# Editing an antibody Fv against ribosomal protein bL33m

Target, large ribosomal subunit protein bL33m from Saccharomycetales: MVKVKSKNSVIKLLSTAASGYSRYISIKKGAPLVTQVRYDPVVKRHVLFKEAKKRKVAERKPLDFLRTAK

Starting Fv: VH: EVQLVESGGGLVQPDGSLRLSCAVSGYSLDDIGSNNWIRQAPGKGLEWVASVDFIEFETYNPSVKGRITISRDDSKNTFYLQMNSLRAEDTAVYYCAREVQTEYGKPMDVWGQGTLVTVSS VL: DIQLTQSPSSLSASVGDRVTITCRASQSLSDDGINALNWYQQKPGKAPKLLIYAASNLQSGVPSRFSGSGSGTDFTLTISSLQPEDFATYYCQQYLVNRWTFGQGTKVEIK

Predicted complex (target, then binder):
Amino acid sequence: MVKVKSKNSVIKLLSTAASGYSRYISIKKGAPLVTQVRYDPVVKRHVLFKEAKKRKVAERKPLDFLRTAK
Amino acid sequence: EVQLVESGGGLVQPDGSLRLSCAVSGYSLDDIGSNNWIRQAPGKGLEWVASVDFIEFETYNPSVKGRITISRDDSKNTFYLQMNSLRAEDTAVYYCAREVQTEYGKPMDVWGQGTLVTVSS
Amino acid sequence: DIQLTQSPSSLSASVGDRVTITCRASQSLSDDGINALNWYQQKPGKAPKLLIYAASNLQSGVPSRFSGSGSGTDFTLTISSLQPEDFATYYCQQYLVNRWTFGQGTKVEIK
Repeated sequence: MVKVKSKNSVIKLLSTAASGYSRYISIKKGAPLVTQVRYDPVVKRHVLFKEAKKRKVAERKPLDFLRTAK
Repeated sequence: EVQLVESGGGLVQPDGSLRLSCAVSGYSLDDIGSNNWIRQAPGKGLEWVASVDFIEFETYNPSVKGRITISRDDSKNTFYLQMNSLRAEDTAVYYCAREVQTEYGKPMDVWGQGTLVTVSS
Repeated sequence: DIQLTQSPSSLSASVGDRVTITCRASQSLSDDGINALNWYQQKPGKAPKLLIYAASNLQSGVPSRFSGSGSGTDFTLTISSLQPEDFATYYCQQYLVNRWTFGQGTKVEIK
């Protein structure tokens, strides 16, 4: 049975320390490009993780002053 | 039931090429996890060769870099190992295996029965 | 690459014996309290079969006489009472990094 499309997808993040350590995370489809600072247990420090594959992402605005109005 | 079935093994000459196939059933190549080739030379231990995961990210053992390509065909529910410039050290039984993502780990929980590749002069 | 060294390389044992196999990693396999190590059993001419995942979790359908323990760099597979069908080669495998590596294997033979 073909599954109905989910609003989330799973992506792979790679350690920029080139350790071979990776993570999977769930995101909303079309979400902005994800980077995270997370612990890499191979190099034993926090490092930047970047997405393993390019995907279509939402545009990120330079200034977020439109979101600060309450 | 989950099954993986290898095919395409055989006798090849040095510097030859061979394409192995792993036909899967009972799951989709898009399911979270990865699909792997592991080889075992006669009388030796297990050596991981290559993997392709559910988002089509490919990873290779450095020992086979540049000579081996993993690929997948979702319409046939099959993934492949293209081996070029074969050498005597590539002689092995080649297994395909599914790695699943669980709450507690990433085991290779289902394996095929293997296909023998023999490289001889 | 992460190297895995198993001890012993082979052993002889009798049915009913308690068997202990160790696996030592060249670096810690701990990731947020979860140890990235699996154990497999392989009989001659057969594919490997998963026994233990994440160092200590028993795979469904595997007899309870098998158990795994350890953390960091030192891991143990224990068979509490060896059965005739347990004579095989056992491998540990790490998945902390995406260049998966296996131990060299431990062959368990009939005494």

The site comprises target strand residues Val10, Ile11, Lys12, Leu14 and Ser22 to Tyr24, with loop residues Ser19 to Tyr21, Pro41, Val42, Ala52 and Lys53. All structures and binding effects here are computed, not measured.

H: and L: mark the binder's heavy and light chains, each numbered sequentially; unprefixed residues belong to the target. Each variant is compared with the parent sequence, the best design up to that point. The first parent is the starting Fv, which the model cannot place confidently on the target.

## L:L96M

This edit replaces a branched CDR-L3 leucine, whose contacts are unknown at this stage, with flexible methionine. Predicted affinity decreases relative to the parent sequence. The variant also lacks a reliable pose, so no contact explains the drop.

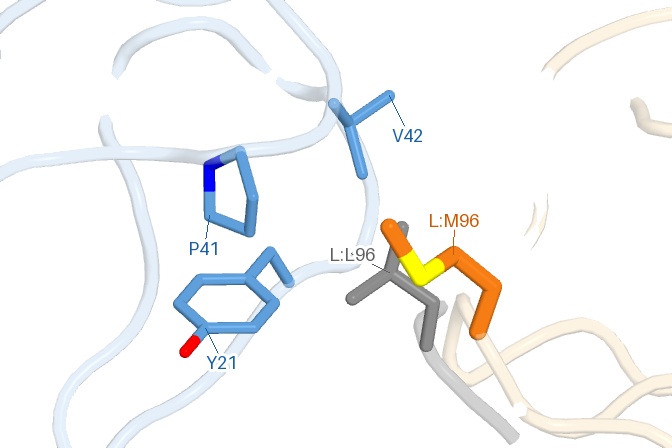
L:L96M near Tyr21, Pro41 and Val42, with the old side chain gray, the new one orange and target residues blue. Here and below, any dashes link polar atoms that lie close in one sampled model; the description keeps to bonds found in a majority of the models.

## L:S30L and L:D32E

Two CDR-L1 residues without established contacts change: serine becomes hydrophobic and aspartate gains a methylene. According to the model, the pair likely enhances binding, and both edits are kept. A pose emerges in which L:Glu32 forms a salt bridge with Arg23 and L:Leu30 grazes Pro41. The longer acid may reach the arginine more easily, though neither edit is tested alone.

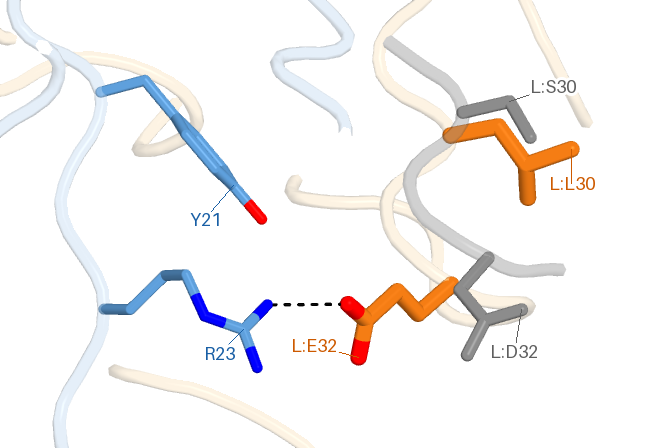
L:D32E and L:S30L with Tyr21 and Arg23.

## L:D31V

In CDR-L1, L:Asp31 hydrogen-bonds to Tyr21 and rests against it. With valine here, predicted recognition is poorer than in the parent sequence. The pose becomes uncertain, plausibly because valine's side chain cannot make the hydrogen bond.

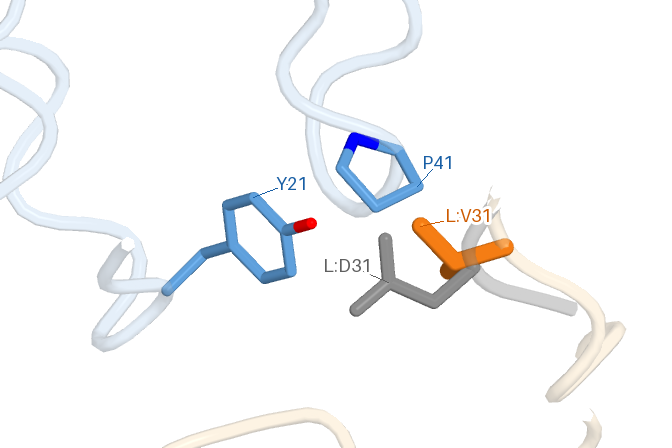
L:D31V with Tyr21 and Pro41.

## H:F54D and H:F57H

Both phenylalanines lie in CDR-H2, H:Phe54 against Val10 and Tyr24, and H:Phe57 against Leu14 and Ala52. Carrying aspartate and histidine instead, the binder is predicted to be severely impaired. No dependable pose remains. Polar groups probably cover these largely nonpolar patches poorly, but the two effects cannot be separated.

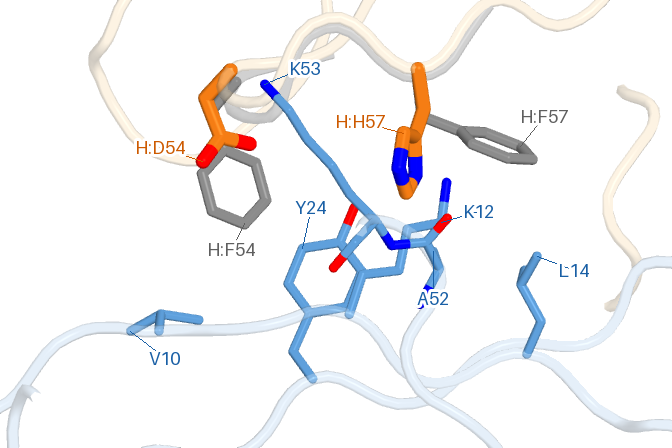
H:F54D and H:F57H superposed on the parent pose, with Val10, Leu14, Tyr24 and Ala52.

## H:F54V and H:K106F

The H:Phe54 ring over Val10 and Tyr24 shrinks to valine, while H:Lys106 in CDR-H3, which only brushes Ser22 and Tyr24, becomes aromatic. Computed affinity falls sharply. The model no longer settles on a placement. Valine may be too small to span both partners, and the new ring may bring its own cost.

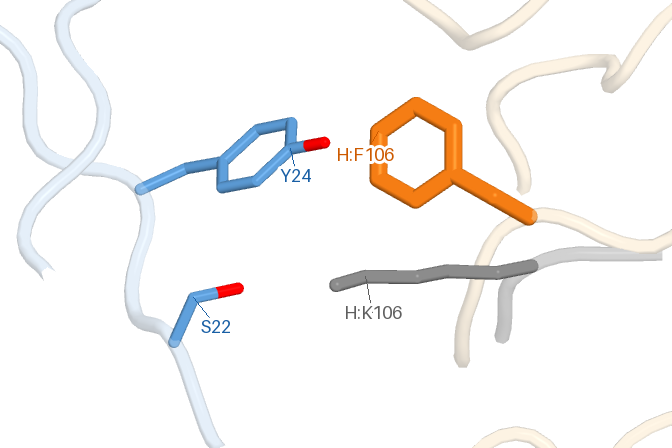
H:K106F superposed on the parent pose, with Ser22 and Tyr24.

## L:D31Q

Glutamine, longer and neutral, replaces the aspartate bonded to Tyr21. The model suggests that this diminishes binding. The pose is again unresolved. Since glutamine can hydrogen-bond, polarity alone seems insufficient; aspartate's length or charge probably matters.

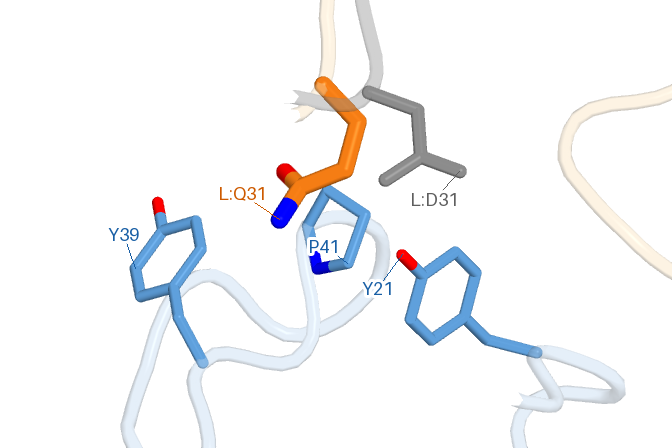
L:D31Q with Tyr21, Tyr39 and Pro41.

## H:F57Q and L:D31N

Amides replace the ring on Leu14 and Ala52 and the acid on Tyr21. Modelled recognition is poorer than in the parent sequence, and the pose is unreliable. Asparagine retains aspartate's size, so the result fits a need for charge at L:31, but H:F57Q could equally account for it.

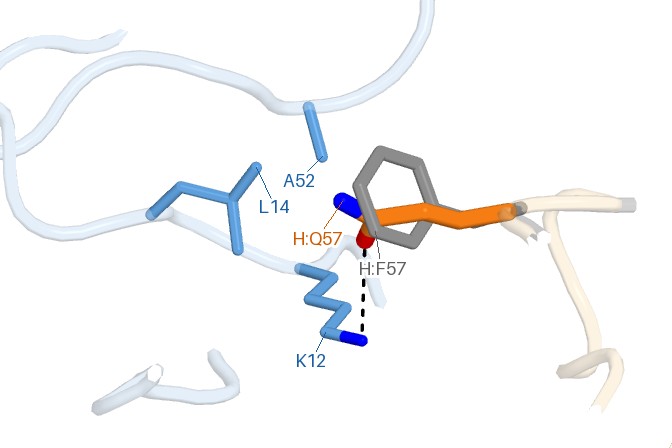
H:F57Q with Lys12, Leu14 and Ala52.

## H:F54H, L:L30S and L:N98E

Histidine replaces the ring on Val10 and Tyr24, and the leucine near Pro41 reverts to serine. In CDR-L3, L:Asn98, whose backbone hydrogen-bonds to that of Gly20, becomes glutamate. With these edits, the binder is expected to bind more weakly. It has no trustworthy pose. A more polar ring at H:54 is one possible cause among three.

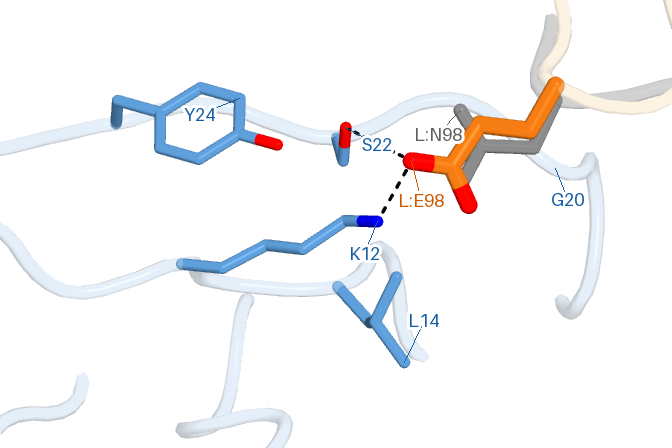
L:N98E with Lys12, Leu14, Gly20, Ser22 and Tyr24.

## H:F54Y, L:L30I and L:L96F

H:Phe54, on Val10 and Tyr24, gains a hydroxyl, and L:Leu30 beside Pro41 changes its branching. L:Leu96, which lies against Tyr21 and Val42, becomes aromatic. Predicted affinity decreases greatly, and the pose is lost. Added bulk at H:54 or L:96 may crowd a close fit.

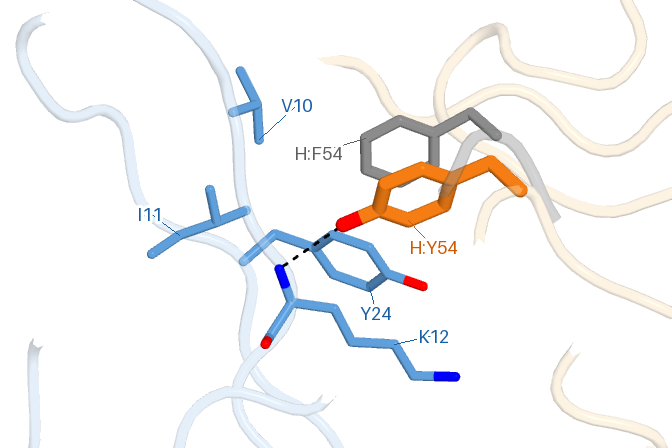
H:F54Y with Val10, Ile11, Lys12 and Tyr24.

## H:F57Y, L:L96F and L:V97S

These edits enlarge H:Phe57, on Leu14 and Ala52, and L:Leu96, on Tyr21 and Val42, while serine replaces the valine resting on Gly20. In the model, they likely diminish binding substantially. No clear pose survives. L:L96F is shared with the previous variant, making it a suspect, though it is never isolated.

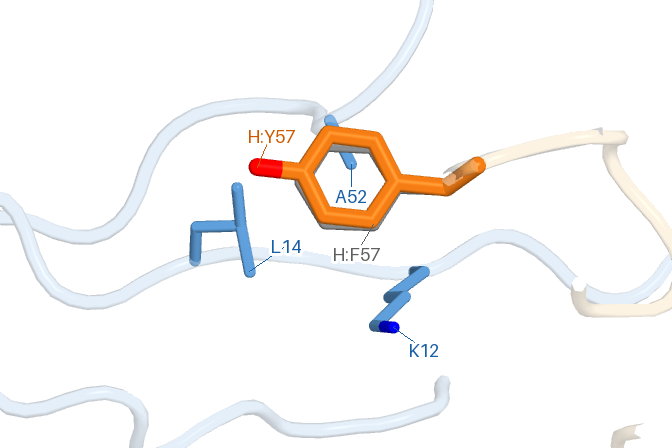
H:F57Y superposed on the parent pose, with Lys12, Leu14 and Ala52.

## H:D53Q, H:F57I and L:L30K

In CDR-H2, H:Asp53 forms a salt bridge with Lys12. It becomes neutral, isoleucine replaces the ring on Leu14 and Ala52, and lysine replaces the leucine near Pro41. Computed recognition is far poorer than in the parent sequence, with no convincing pose. Removing an acid and adding a base may both be unfavorable against this basic target.

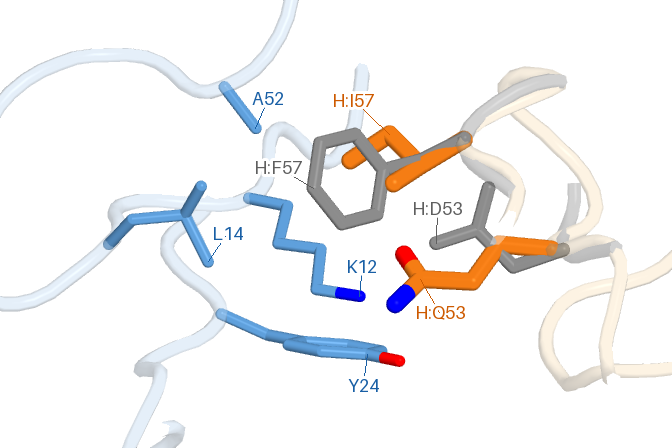
H:F57I and H:D53Q superposed on the parent pose, with Lys12, Leu14, Tyr24 and Ala52.

## L:Q27S

L:Gln27 in CDR-L1 makes only glancing contact with Val42. Carrying serine, the binder is essentially unchanged in predicted binding, so the parent sequence stays. Serine has no lasting contact. Elsewhere, H:Phe57 gains Lys12, H:Ile32 leaves Val10 and Tyr24, and H:Gln101 leaves Tyr24. L:27 appears peripheral.

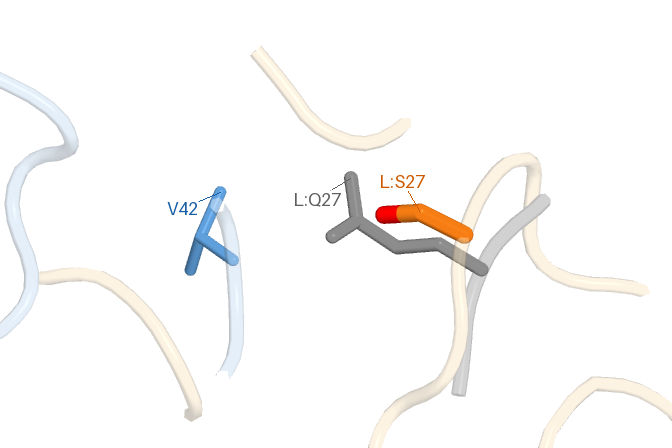
L:Q27S with Val42.

## H:Q101L

Leucine replaces the CDR-H3 glutamine that lies against Tyr24. Predicted affinity increases, and this variant becomes the parent sequence. Leucine retains the contact, while H:Lys106 gains a hydrogen bond to Tyr24 and H:Ile32 loses touch with that ring. A nonpolar side chain probably suits the aromatic surface better than an amide, which is costly to strip of water.

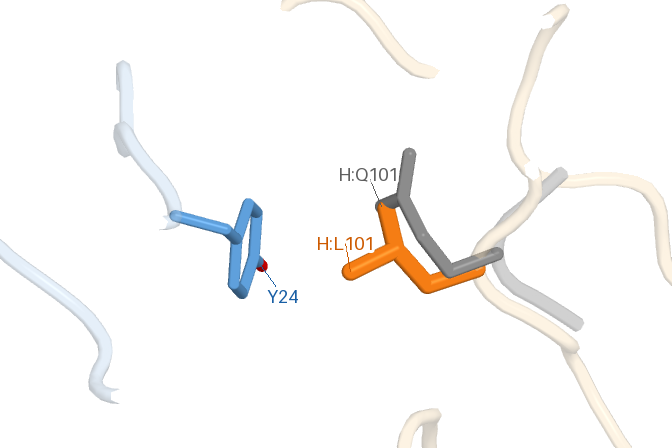
H:Q101L with Tyr24.

## H:I55Q and L:Q27H

H:Ile55 in CDR-H2 packs against Lys12 and Lys53, and L:Gln27 skims Val42. Together, glutamine and histidine likely have little effect on modelled binding, and neither is kept. H:Gln55 contacts Ile11 and Lys53 and hydrogen-bonds to the Lys12 backbone. L:His27 rests on Val42 and bonds to its backbone, and H:Phe54 gains Ile11 and Lys12. The new hydrogen bonds may merely replace bonds to water.

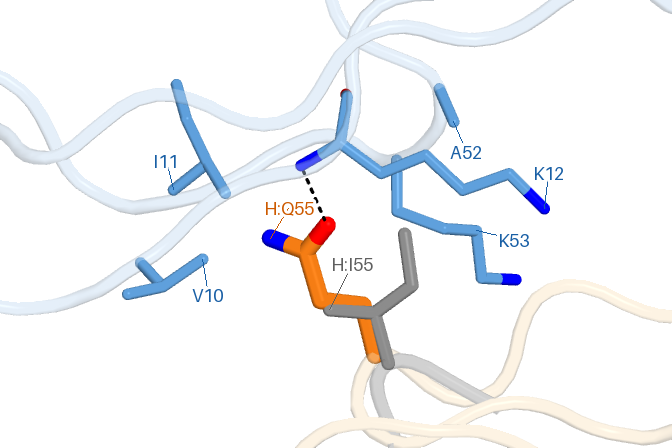
H:I55Q with Ile11, Lys12, Ala52 and Lys53.

## H:I32Y and L:N98D

Tyrosine replaces H:Ile32, a CDR-H1 residue touching Val10. Aspartate replaces L:Asn98, which here hydrogen-bonds to the Gly20 backbone and to Ser22. Predicted recognition improves over the parent sequence, and both edits carry forward.

H:Tyr32 stays on Val10. L:Asp98 keeps the backbone-to-backbone bond with Gly20 and the bond to Ser22, loses a second bond to Gly20, and adds a salt bridge with Lys12. H:Asp53 gains a hydrogen bond to Tyr24 as H:Lys106 loses one, and H:Ile55 adds Ile11 packing and a backbone hydrogen bond to Lys53. The salt bridge is a plausible contributor, though not isolated. The earlier glutamate at L:98 may have been too long, or undone by its companion edits.

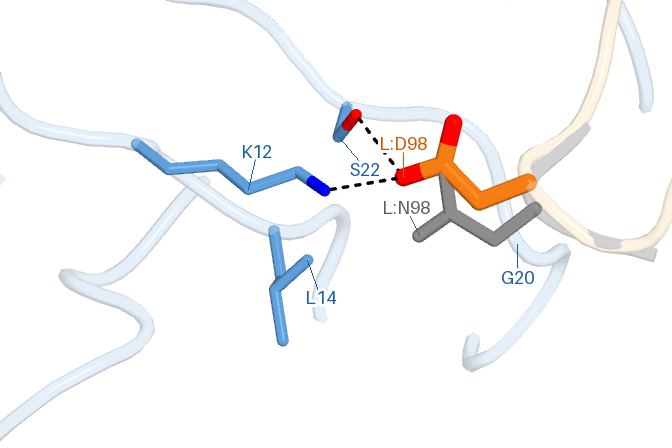
L:N98D with Lys12, Leu14, Gly20 and Ser22.

## H:F57I, H:L101F and H:M108L

H:Phe57 now touches Lys12, Leu14, Ala52 and Lys53, H:Leu101 lies on Tyr24, and H:Met108 in CDR-H3 has no persistent contact. Carrying isoleucine, phenylalanine and leucine respectively, the binder is improved in predicted binding, and all three are kept.

H:Ile57 retains only the two lysines, H:Phe101 packs against Tyr24, and H:Leu108 stays off the target. H:Tyr32 leaves Val10, H:Ile55 leaves Lys12, and the salt bridge from H:Asp53 to Lys12 disappears. Ring-to-ring packing on Tyr24 may outweigh these losses, but the contacts do not settle it. H:F57I also featured in a much poorer variant, so its own effect remains unknown.

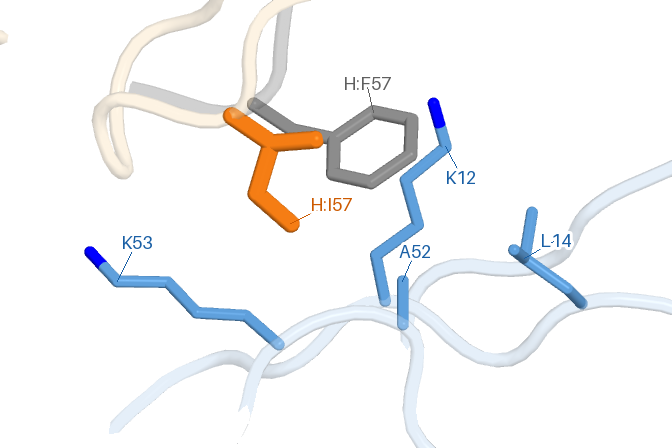
H:F57I with Lys12, Leu14, Ala52 and Lys53.

## The resulting design

The best design overall is this last variant: VH: EVQLVESGGGLVQPDGSLRLSCAVSGYSLDDYGSNNWIRQAPGKGLEWVASVDFIEIETYNPSVKGRITISRDDSKNTFYLQMNSLRAEDTAVYYCAREVFTEYGKPLDVWGQGTLVTVSS VL: DIQLTQSPSSLSASVGDRVTITCRASQSLLDEGINALNWYQQKPGKAPKLLIYAASNLQSGVPSRFSGSGSGTDFTLTISSLQPEDFATYYCQQYLVDRWTFGQGTKVEIK

It carries H:I32Y, H:F57I, H:Q101F, H:M108L, L:S30L, L:D32E and L:N98D. Its predicted binding is far better than that of the starting Fv, with moderate confidence in the interface.

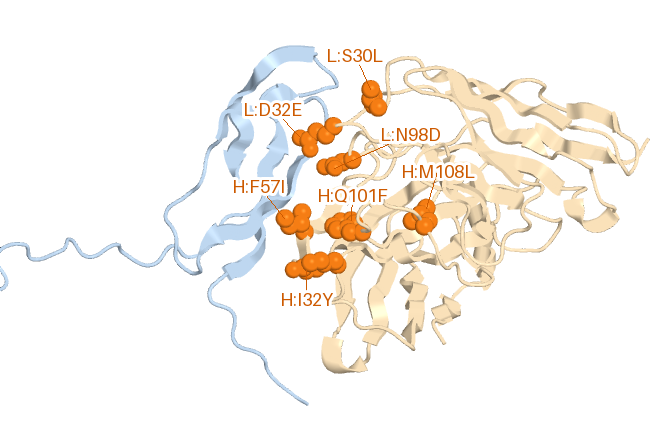
The whole final complex, with the target pale blue, the binder pale orange and side chains that differ from the start as orange spheres.

## What the target wants from a binder

The predictions favor nonpolar cover around Tyr24. H:Phe54 spans it and Val10, and every variant replacing that residue fares worse, although always alongside other edits. H:101 prefers leucine to glutamine and holds phenylalanine in the best design. H:Asp53 hydrogen-bonds to Tyr24, H:Ile55 links it with Ile11 and Lys53, and a hydrophobic H:57 lies along Lys12 and Lys53.

On the light chain, the predictions favor three acids: L:Asp31 for Tyr21, L:Glu32 for Arg23, and L:Asp98 for Lys12 and Ser22. L:Asp31 has the most direct support, from two single edits. Aliphatic L:Leu96 and L:Val97 cover Tyr21, Val42 and Gly20, while L:27 tolerates change.

The modelled results argue against replacing L:Asp31 and, less directly, against polar residues at H:54 or H:57, a bulkier L:96, or trading acids for positive charge. Additional contacts alone do not guarantee better predicted binding.